# Nanobody substitutions against an Armadillo/beta-catenin repeat family protein

The starting design is a 125-residue nanobody set against a mostly helical surface of a eukaryotic Armadillo/beta-catenin repeat family protein. Every structure and every change in binding here is predicted, not measured.

Target sequence: MGDNLMQQSVSLLQVKDPLFKRMGASRLARFAIDDERRMKIVEIGGAQHLLNMLESARDDRTRKEALKALFAISKSGQDSNLSAN

Starting nanobody: DVQLVESGGGLVNPGGSLRLSCAASGRTSSIILMGWFRQAPGKEREFVVAISSRGSTADAVSLEGRFTISRDNAKNTVYLQINSLRPEDTAVYYCASNTSEDSAGGFLFGEADYWGQGTLVTVSS

Folding the sequences together gives this model.
């Protein structure tokens, strides 16, 4: 259930259309609610694909979505006030 | 500003095929994404397939390619082709569209700008 949507989100990062990449990144950011989920995203290659998305992005919206998702899955010192994000 | 009307639902036998239509009207030139969701009795609404204004498509990996989206730009209509129908495909099928780039990232969550009323597909046992 959640694993299907996580895999779906990572597969969207690999579609060339930046709209689908942004859809995938946004979903991964929302999945990254605890360390277990964050580790699973990294395990299935989500961090690598998000880095590829960031590197290949040609517009600011796509860069922002990739960065938001990368911060969400790598958070540690980023939860100074509202840790749920 | 955009209206979506689904049609083509009905009762079908297992193993059959069905084509659903979604006609868009209003400010259709602003549509950047269209797609299909479904909601089976007692379940959450789930993503089925989408097509972007550039013609790229993405489908739910769990549906194993049985669902195909296509578009007729002259009619502002997208189609959902459902093959090898199974009883678990029984659901209300919704057409959805997105005209805002700000909300495009949430489409998989059902955060579409516009929704149709749905069309019921029933696969007999």
């Amino acid at each position: 259930m959640g694993d299907n949507l996580m895999q779906q989100s990572v597969s969207l990062l690999q579609v060339k259309d930046p709209l689908f990449k942004r859809m995938g990144a946004s979903r991964l950011a929302r999945f990254a609610i605890d360390d277990e989920r964050r580790m699973k995203i990294v395990e299935i290659g989500g961090a690598q694909h998000l880095l590829n998305m960031l590197e290949s992005a040609r517009d600011d919206r796509t860069r922002k979505e990739a960065l938001k998702a990368l911060f969400a899955i790598s958070k540690s010192g980023q939860d100074s006030n509202l840790s749920a994000n | 500003d955009v209206q979506l009307v689904e049609s083509g639902g009905g009762l079908v036998n297992p193993g059959g095929s069905l084509r659903l239509s979604c006609a868009a009207s209003g400010r259709t030139s602003s549509i950047i994404l269209m797609g299909w969701f479904r909601q089976a009795p007692g379940k959450e609404r789930e993503f089925v397939v989408a097509i972007s204004s550039r013609g790229s498509t993405a489908d739910a990996v769990s549906l194993e390619g049985r669902f195909t989206i296509s578009r007729d730009n002259a009619k502002n209509t997208v189609y959902l082709q459902i093959n090898s129908l199974r009883p678990e495909d029984t659901a209300v099928y919704y057409c959805a569209s997105n005209t805002s780039e700000d909300s495009a990232g949430g489409f998989l969550f059902g955060e579409a700008d516009y929704w149709g009323q749905g069309t019921l597909v029933t696969v007999s046992s």

Numbering is sequential along each chain, with no antibody scheme. The binder's L33 (CDR1) rests on target L19, F20 and M23, while CDR2 covers target F20 and hydrogen-bonds to D17. CDR3 lies across target Q8, L12, M23 and R27 and forms salt bridges with R30 and R61. Each trial is compared with its parent, the best design so far.

## Trial 1: S52N and E101Y

Once S52N and E101Y are in the sequence, predicted affinity is lower. In the parent, S52 (CDR2) hydrogen-bonds to target D17 and touches F20, and E101 (CDR3) pairs with target R61. Tyrosine cannot form that salt bridge, but the variant has no reliable pose, so the cause is uncertain. Neither substitution is kept.

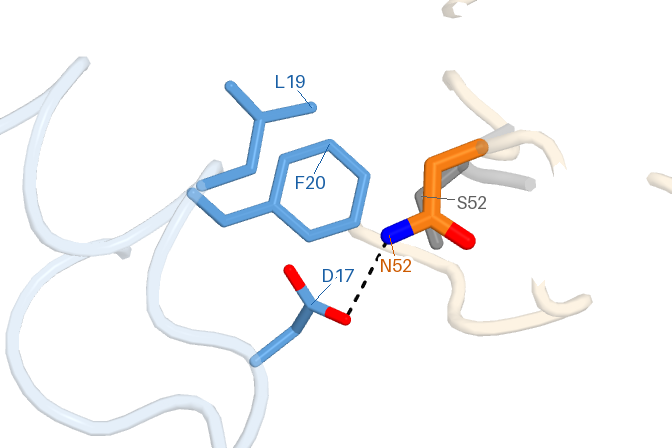
S52N near target D17, L19 and F20, with the old side chain gray, the new one orange and target residues blue. The close-ups each come from a single predicted structure, whose polar contacts are dashed; a bond that most other predictions lack is treated as absent in the text.

## Trial 2: A58Y

According to the prediction, the A58Y variant binds about as well as the parent. In CDR2, alanine touches only target F20. Tyrosine also reaches target Q8, S11 and L12, hydrogen-bonding to S11 and the Q8 backbone. However, binder D59 and V61 lose their backbone hydrogen bonds to target Q8, which may cancel the gain. A58 stays.

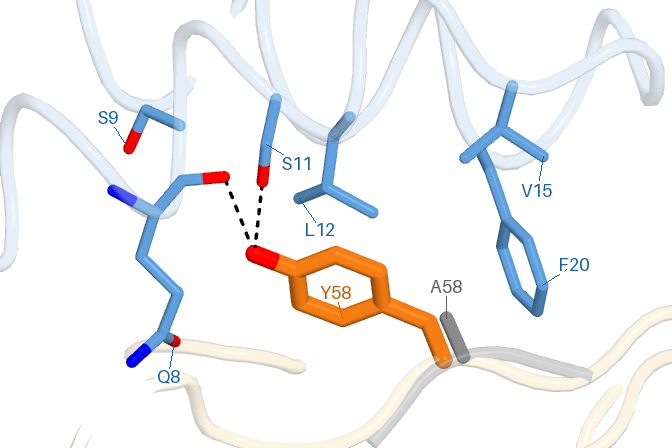
A58Y with target Q8, S11, L12 and F20.

## Trial 3: A104Y and G105N

Modelled binding after A104Y and G105N is essentially unchanged. Both original CDR3 residues only graze the target. Y104 lies against target L19, R22, M23 and R61, and N105 hydrogen-bonds to target S26. These extra contacts bring no evident benefit, and the parent stands.

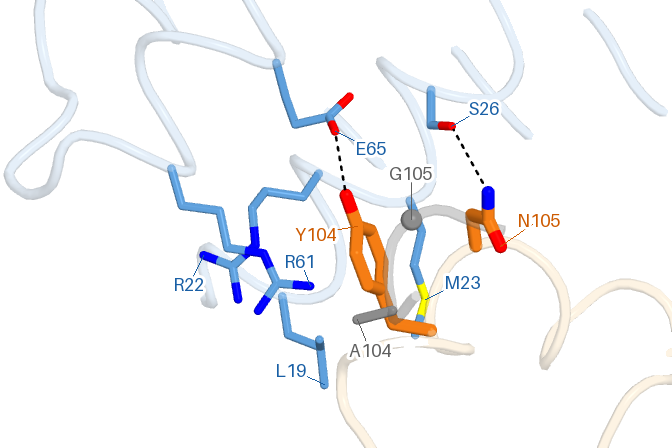
A104Y and G105N among target L19, R22, M23, S26 and R61.

## Trial 4: F109E

With F109E in place, predicted affinity is much higher. The CDR3 phenylalanine leans on target R27. Glutamate keeps that contact and forms salt bridges with both R27 and R30, so charge matching probably explains the gain. Binder L108 also reaches target L5, while binder E111 gives up its bridge to target R30 and S56 its hydrogen bond to target D17. This variant becomes the parent.

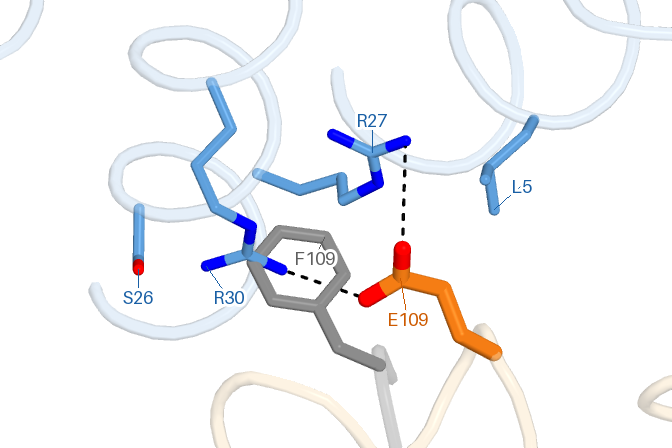
F109E beside target R27 and R30.

## Trial 5: S52R and L108N

The variant with S52R and L108N is predicted to bind far worse than the parent. R52 trades serine's hydrogen bond to target D17 for a salt bridge, but sits near the like-charged target R22. In CDR3, L108 lies against target L5, Q8 and L12, whereas N108 hydrogen-bonds to target S26 instead. The pose shifts, and binder L33 and S56 lose packing contacts. Charge repulsion, lost nonpolar contact or both could be responsible. Both substitutions are dropped.

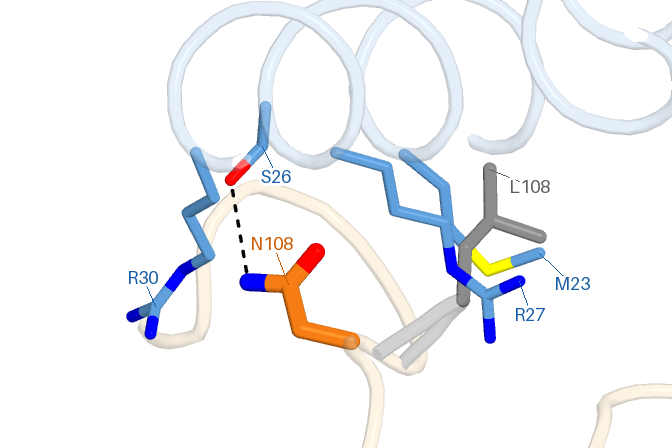
L108N near target M23, S26, R27 and R30, with the old binder laid onto the new pose.

## Trial 6: A104Y

Computed binding after A104Y alone stays about level. Alanine here touches target M23, and tyrosine extends to R22 and S26 as well. The site appears to have room for a ring without rewarding it, so A104 remains.

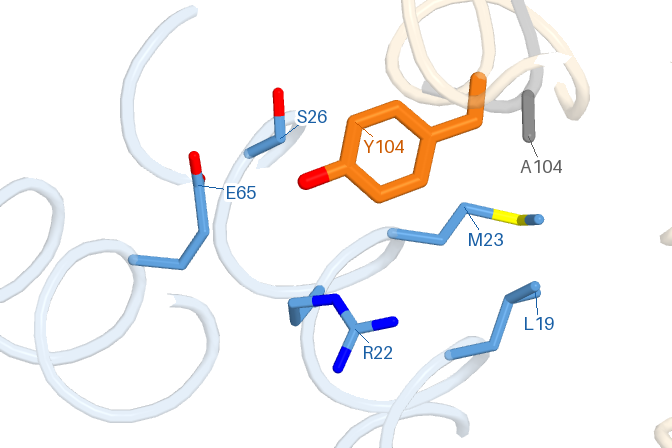
A104Y against target R22, M23 and S26.

## Trial 7: S52N and G105E

Once S52N and G105E are introduced, expected affinity falls. N52 keeps serine's contacts with target D17 and F20. G105 makes a backbone hydrogen bond to target R30, while E105 instead bridges to R22 and R61 and comes close to the negatively charged E65. Binder L108 also leaves target L5. Repulsion from target E65 may outweigh the new bridges, though S52N could contribute. The parent is retained.

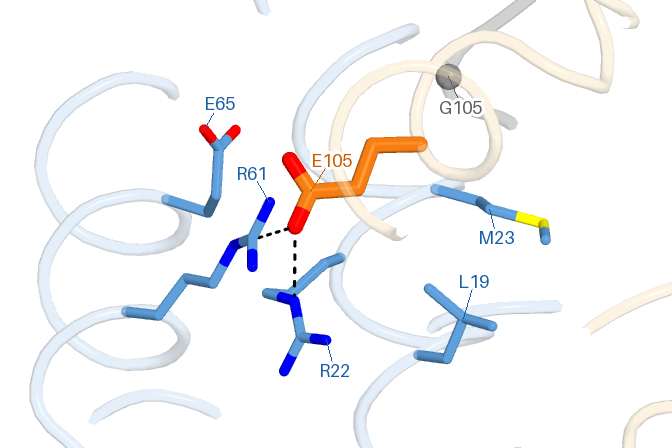
G105E among target R22, R61 and E65.

## Trial 8: S56T

The prediction has the S56T variant binding much like the parent. Serine and threonine at this CDR2 position both touch target D17 and F20, so the extra methyl group seems to add little. The substitution is not carried forward.

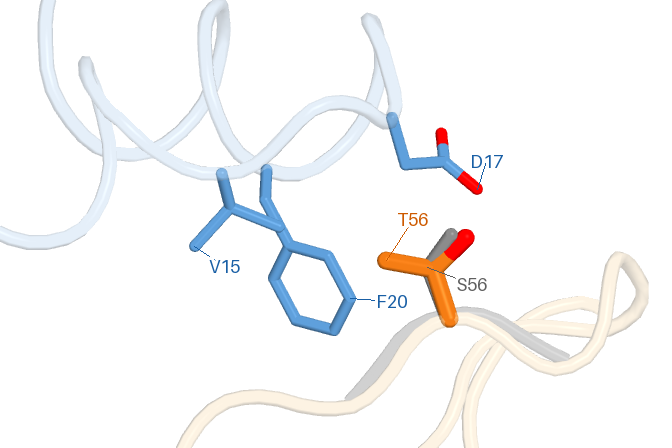
S56T next to target D17 and F20.

## Trial 9: G105L

Predicted binding after G105L is improved. Leucine preserves glycine's backbone hydrogen bond to target R30 and adds a side chain that settles against R22, M23 and S26. It plausibly covers nonpolar surface there without bringing a charge near target E65. Although binder E101 loses its contact with target L19, this variant is the new parent.

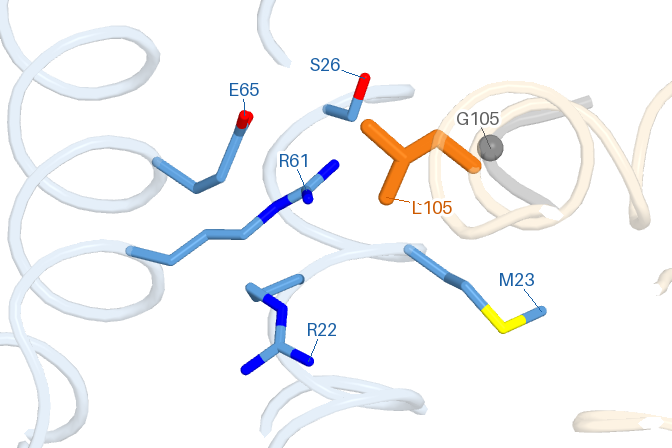
G105L against target R22, M23 and S26.

## Trial 10: E101M

With E101M in the sequence, modelled affinity is lower. Glutamate forms salt bridges with target R22 and R61. Methionine lies against target L19 and R22 but has no charge, and the packing apparently fails to make up for the lost bridges. E101 stays.

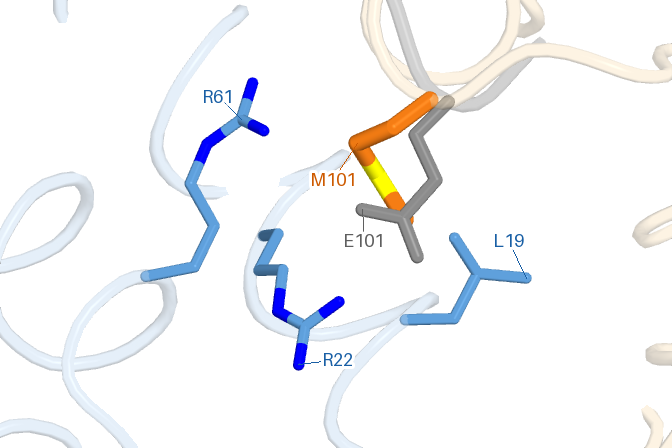
E101M near target L19, R22 and R61.

## Trial 11: S52I and E109Q

According to the prediction, the variant with S52I and E109Q binds worse than the parent. I52 touches target D17, L19 and F20 but cannot make serine's hydrogen bond. Q109 still rests on target R27 but loses both salt bridges, and binder E111 resumes pairing with target R30. The backbone hydrogen bonds to target Q8 also disappear. Each substitution removes a polar interaction, so either could be costly, and neither is kept.

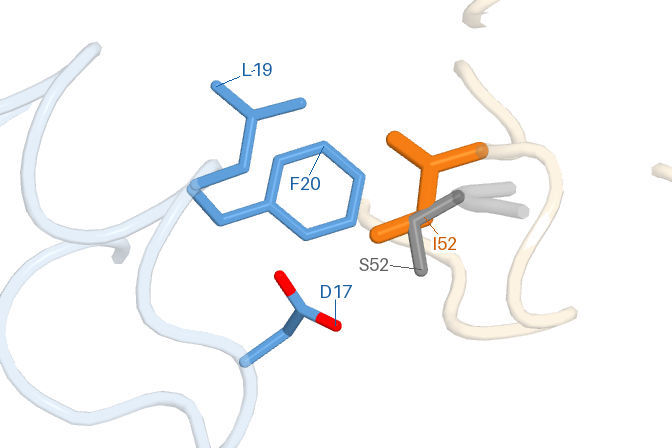
S52I beside target D17, L19 and F20.

## Trial 12: I32A and S56I

Computed binding after I32A and S56I is stronger. Position 32 in CDR1 only brushes target L19, before and after. I56 keeps serine's contact with target D17 but not with F20. Elsewhere, binder R54 gains contact with target P18, and binder E101 and A104 with target L19, while E101 loses its bridge to target R61. The contacts give no clear explanation, and neither substitution can be credited alone. Both enter the parent.

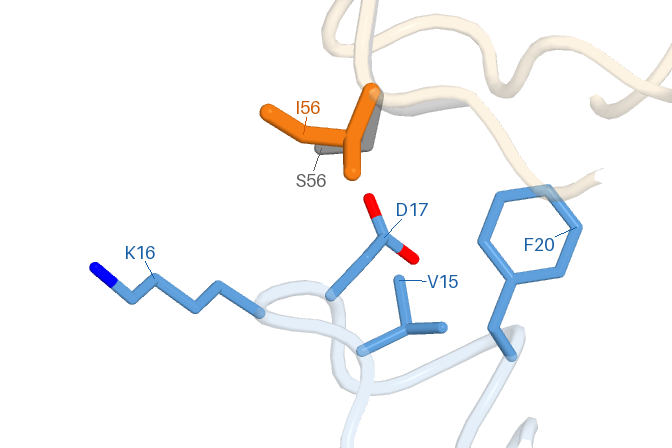
S56I near target V15, K16, D17 and F20.

## Trial 13: D59S

Once D59S is made, predicted affinity is about the same. This CDR2 residue hydrogen-bonds to target Q8 through its backbone, which serine does too. The side chain probably matters little, and D59 is retained.

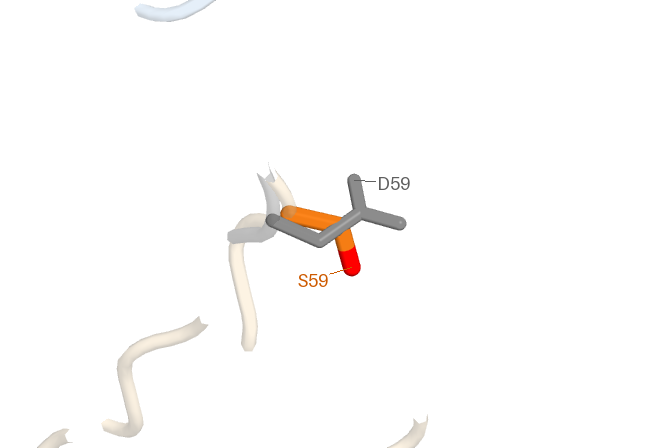
D59S, with no target residue close enough to be drawn.

## Trial 14: L108F and E109D

The variant with L108F and E109D is expected to bind more weakly than the parent. Leucine touches target Q8 and L12, whereas F108 contacts L12, F20, M23 and R27. D109 keeps both salt bridges but loses glutamate's packing against target R27. The ring may fit poorly or aspartate may be too short, and the trial cannot separate the two. Both are discarded.

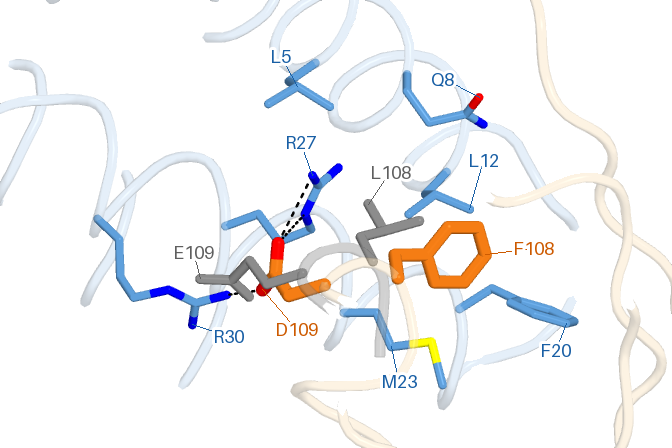
L108F and E109D with target L12, F20, M23, R27 and R30.

## Trial 15: E101F

Modelled binding after E101F is sharply reduced. In the parent, E101 touches target L19 and pairs with R22. The variant yields no trustworthy pose, so its contacts are unknown. Methionine and tyrosine also appear here in poorer designs, which suggests that the negative charge matters. The parent stands.

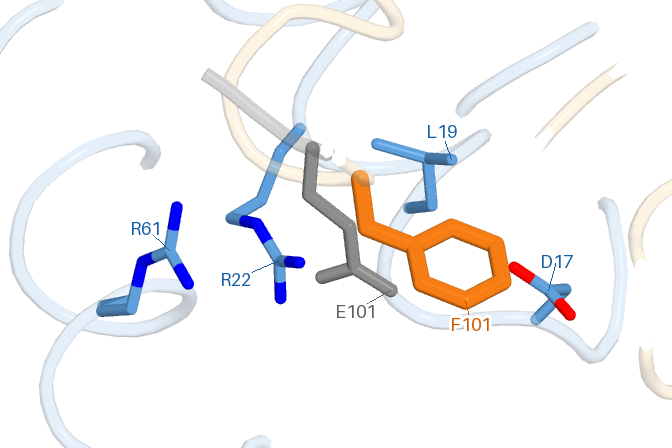
E101F laid onto the earlier design's pose, near target L19, R22 and R61.

## Trial 16: E109S

With E109S in place, computed affinity is much lower. Serine hardly reaches target R27 and forms neither of glutamate's salt bridges to R27 and R30. Binder L33, R54 and V61 also lose contacts with target L19, P18 and Q8, respectively. Glutamate's charge and reach seem to help anchor the whole interface, and E109 stays.

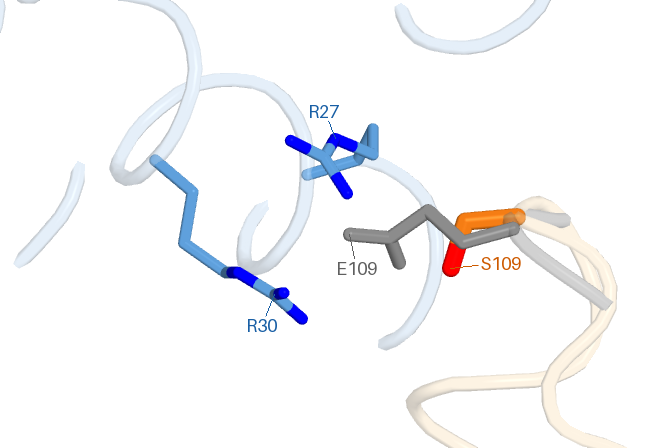
E109S facing target R27 and R30.

## Trial 17: I51T and L108F

According to the prediction, the variant with I51T and L108F binds less well than the parent. Position 51 in CDR2 only skims target F20 with either residue. F108 extends leucine's contacts to target L5, S9, M23 and R27, while binder F107 loses its contact with target M23. The ring may crowd its neighbor, but L108F is never tried alone and I51T could affect the nanobody's own packing. Neither is adopted.

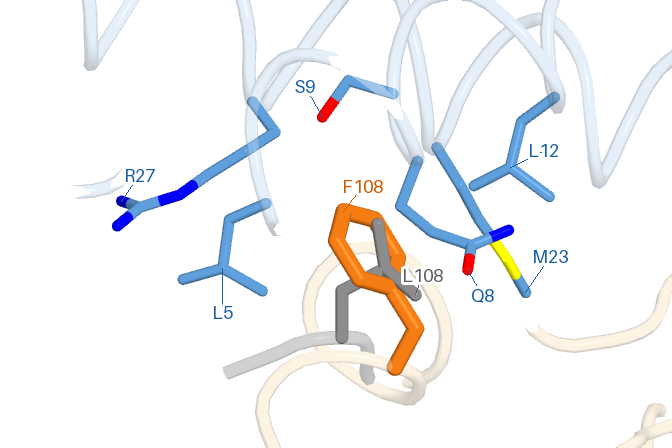
L108F among target L5, Q8, S9, L12, M23 and R27.

## The final design

The best design comes from trial 12 and carries I32A, S56I, G105L and F109E. It is predicted to bind far better than the starting nanobody, with a confidently modelled interface.

Final nanobody: DVQLVESGGGLVNPGGSLRLSCAASGRTSSIALMGWFRQAPGKEREFVVAISSRGITADAVSLEGRFTISRDNAKNTVYLQINSLRPEDTAVYYCASNTSEDSALGFLEGEADYWGQGTLVTVSS

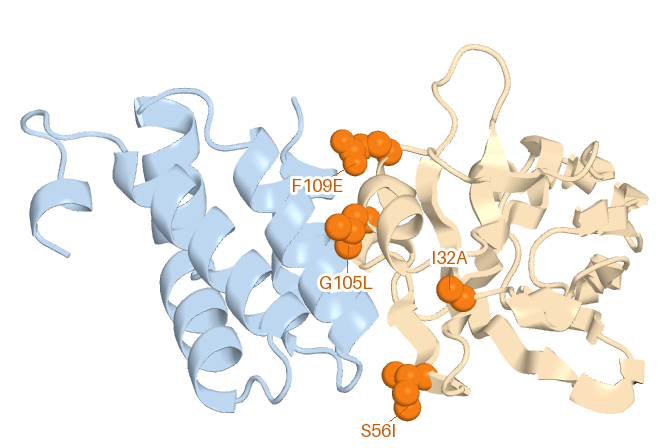
The final complex, with the target pale blue, the binder pale orange and side chains that differ from the start as orange spheres.

## What this target wants from a binder

The predictions favor acidic side chains facing the target's arginines. Glutamate at binder position 109 pairs with target R27 and R30, and gives the largest single gain. Binder E101 pairs with target R22, and D102 with target R61.

They also favor nonpolar cover for target L12, L19, F20 and M23, supplied by binder L33, A50, A58, L105, F107 and L108. Leucine at 105 helps on its own. In CDR2, S52 hydrogen-bonds to target D17 and R54 forms a salt bridge with it, while the backbones of binder D59 and V61 hold target Q8.

The clearest thing to avoid is removing the charge at binder position 101 or 109. Replacing S52 or L108, or placing glutamate at 105 near target E65, also looks unfavorable, though these changes are only seen in pairs. Extra contacts are not enough in themselves: tyrosine at binder position 58 or 104 touches more of the target with no predicted gain.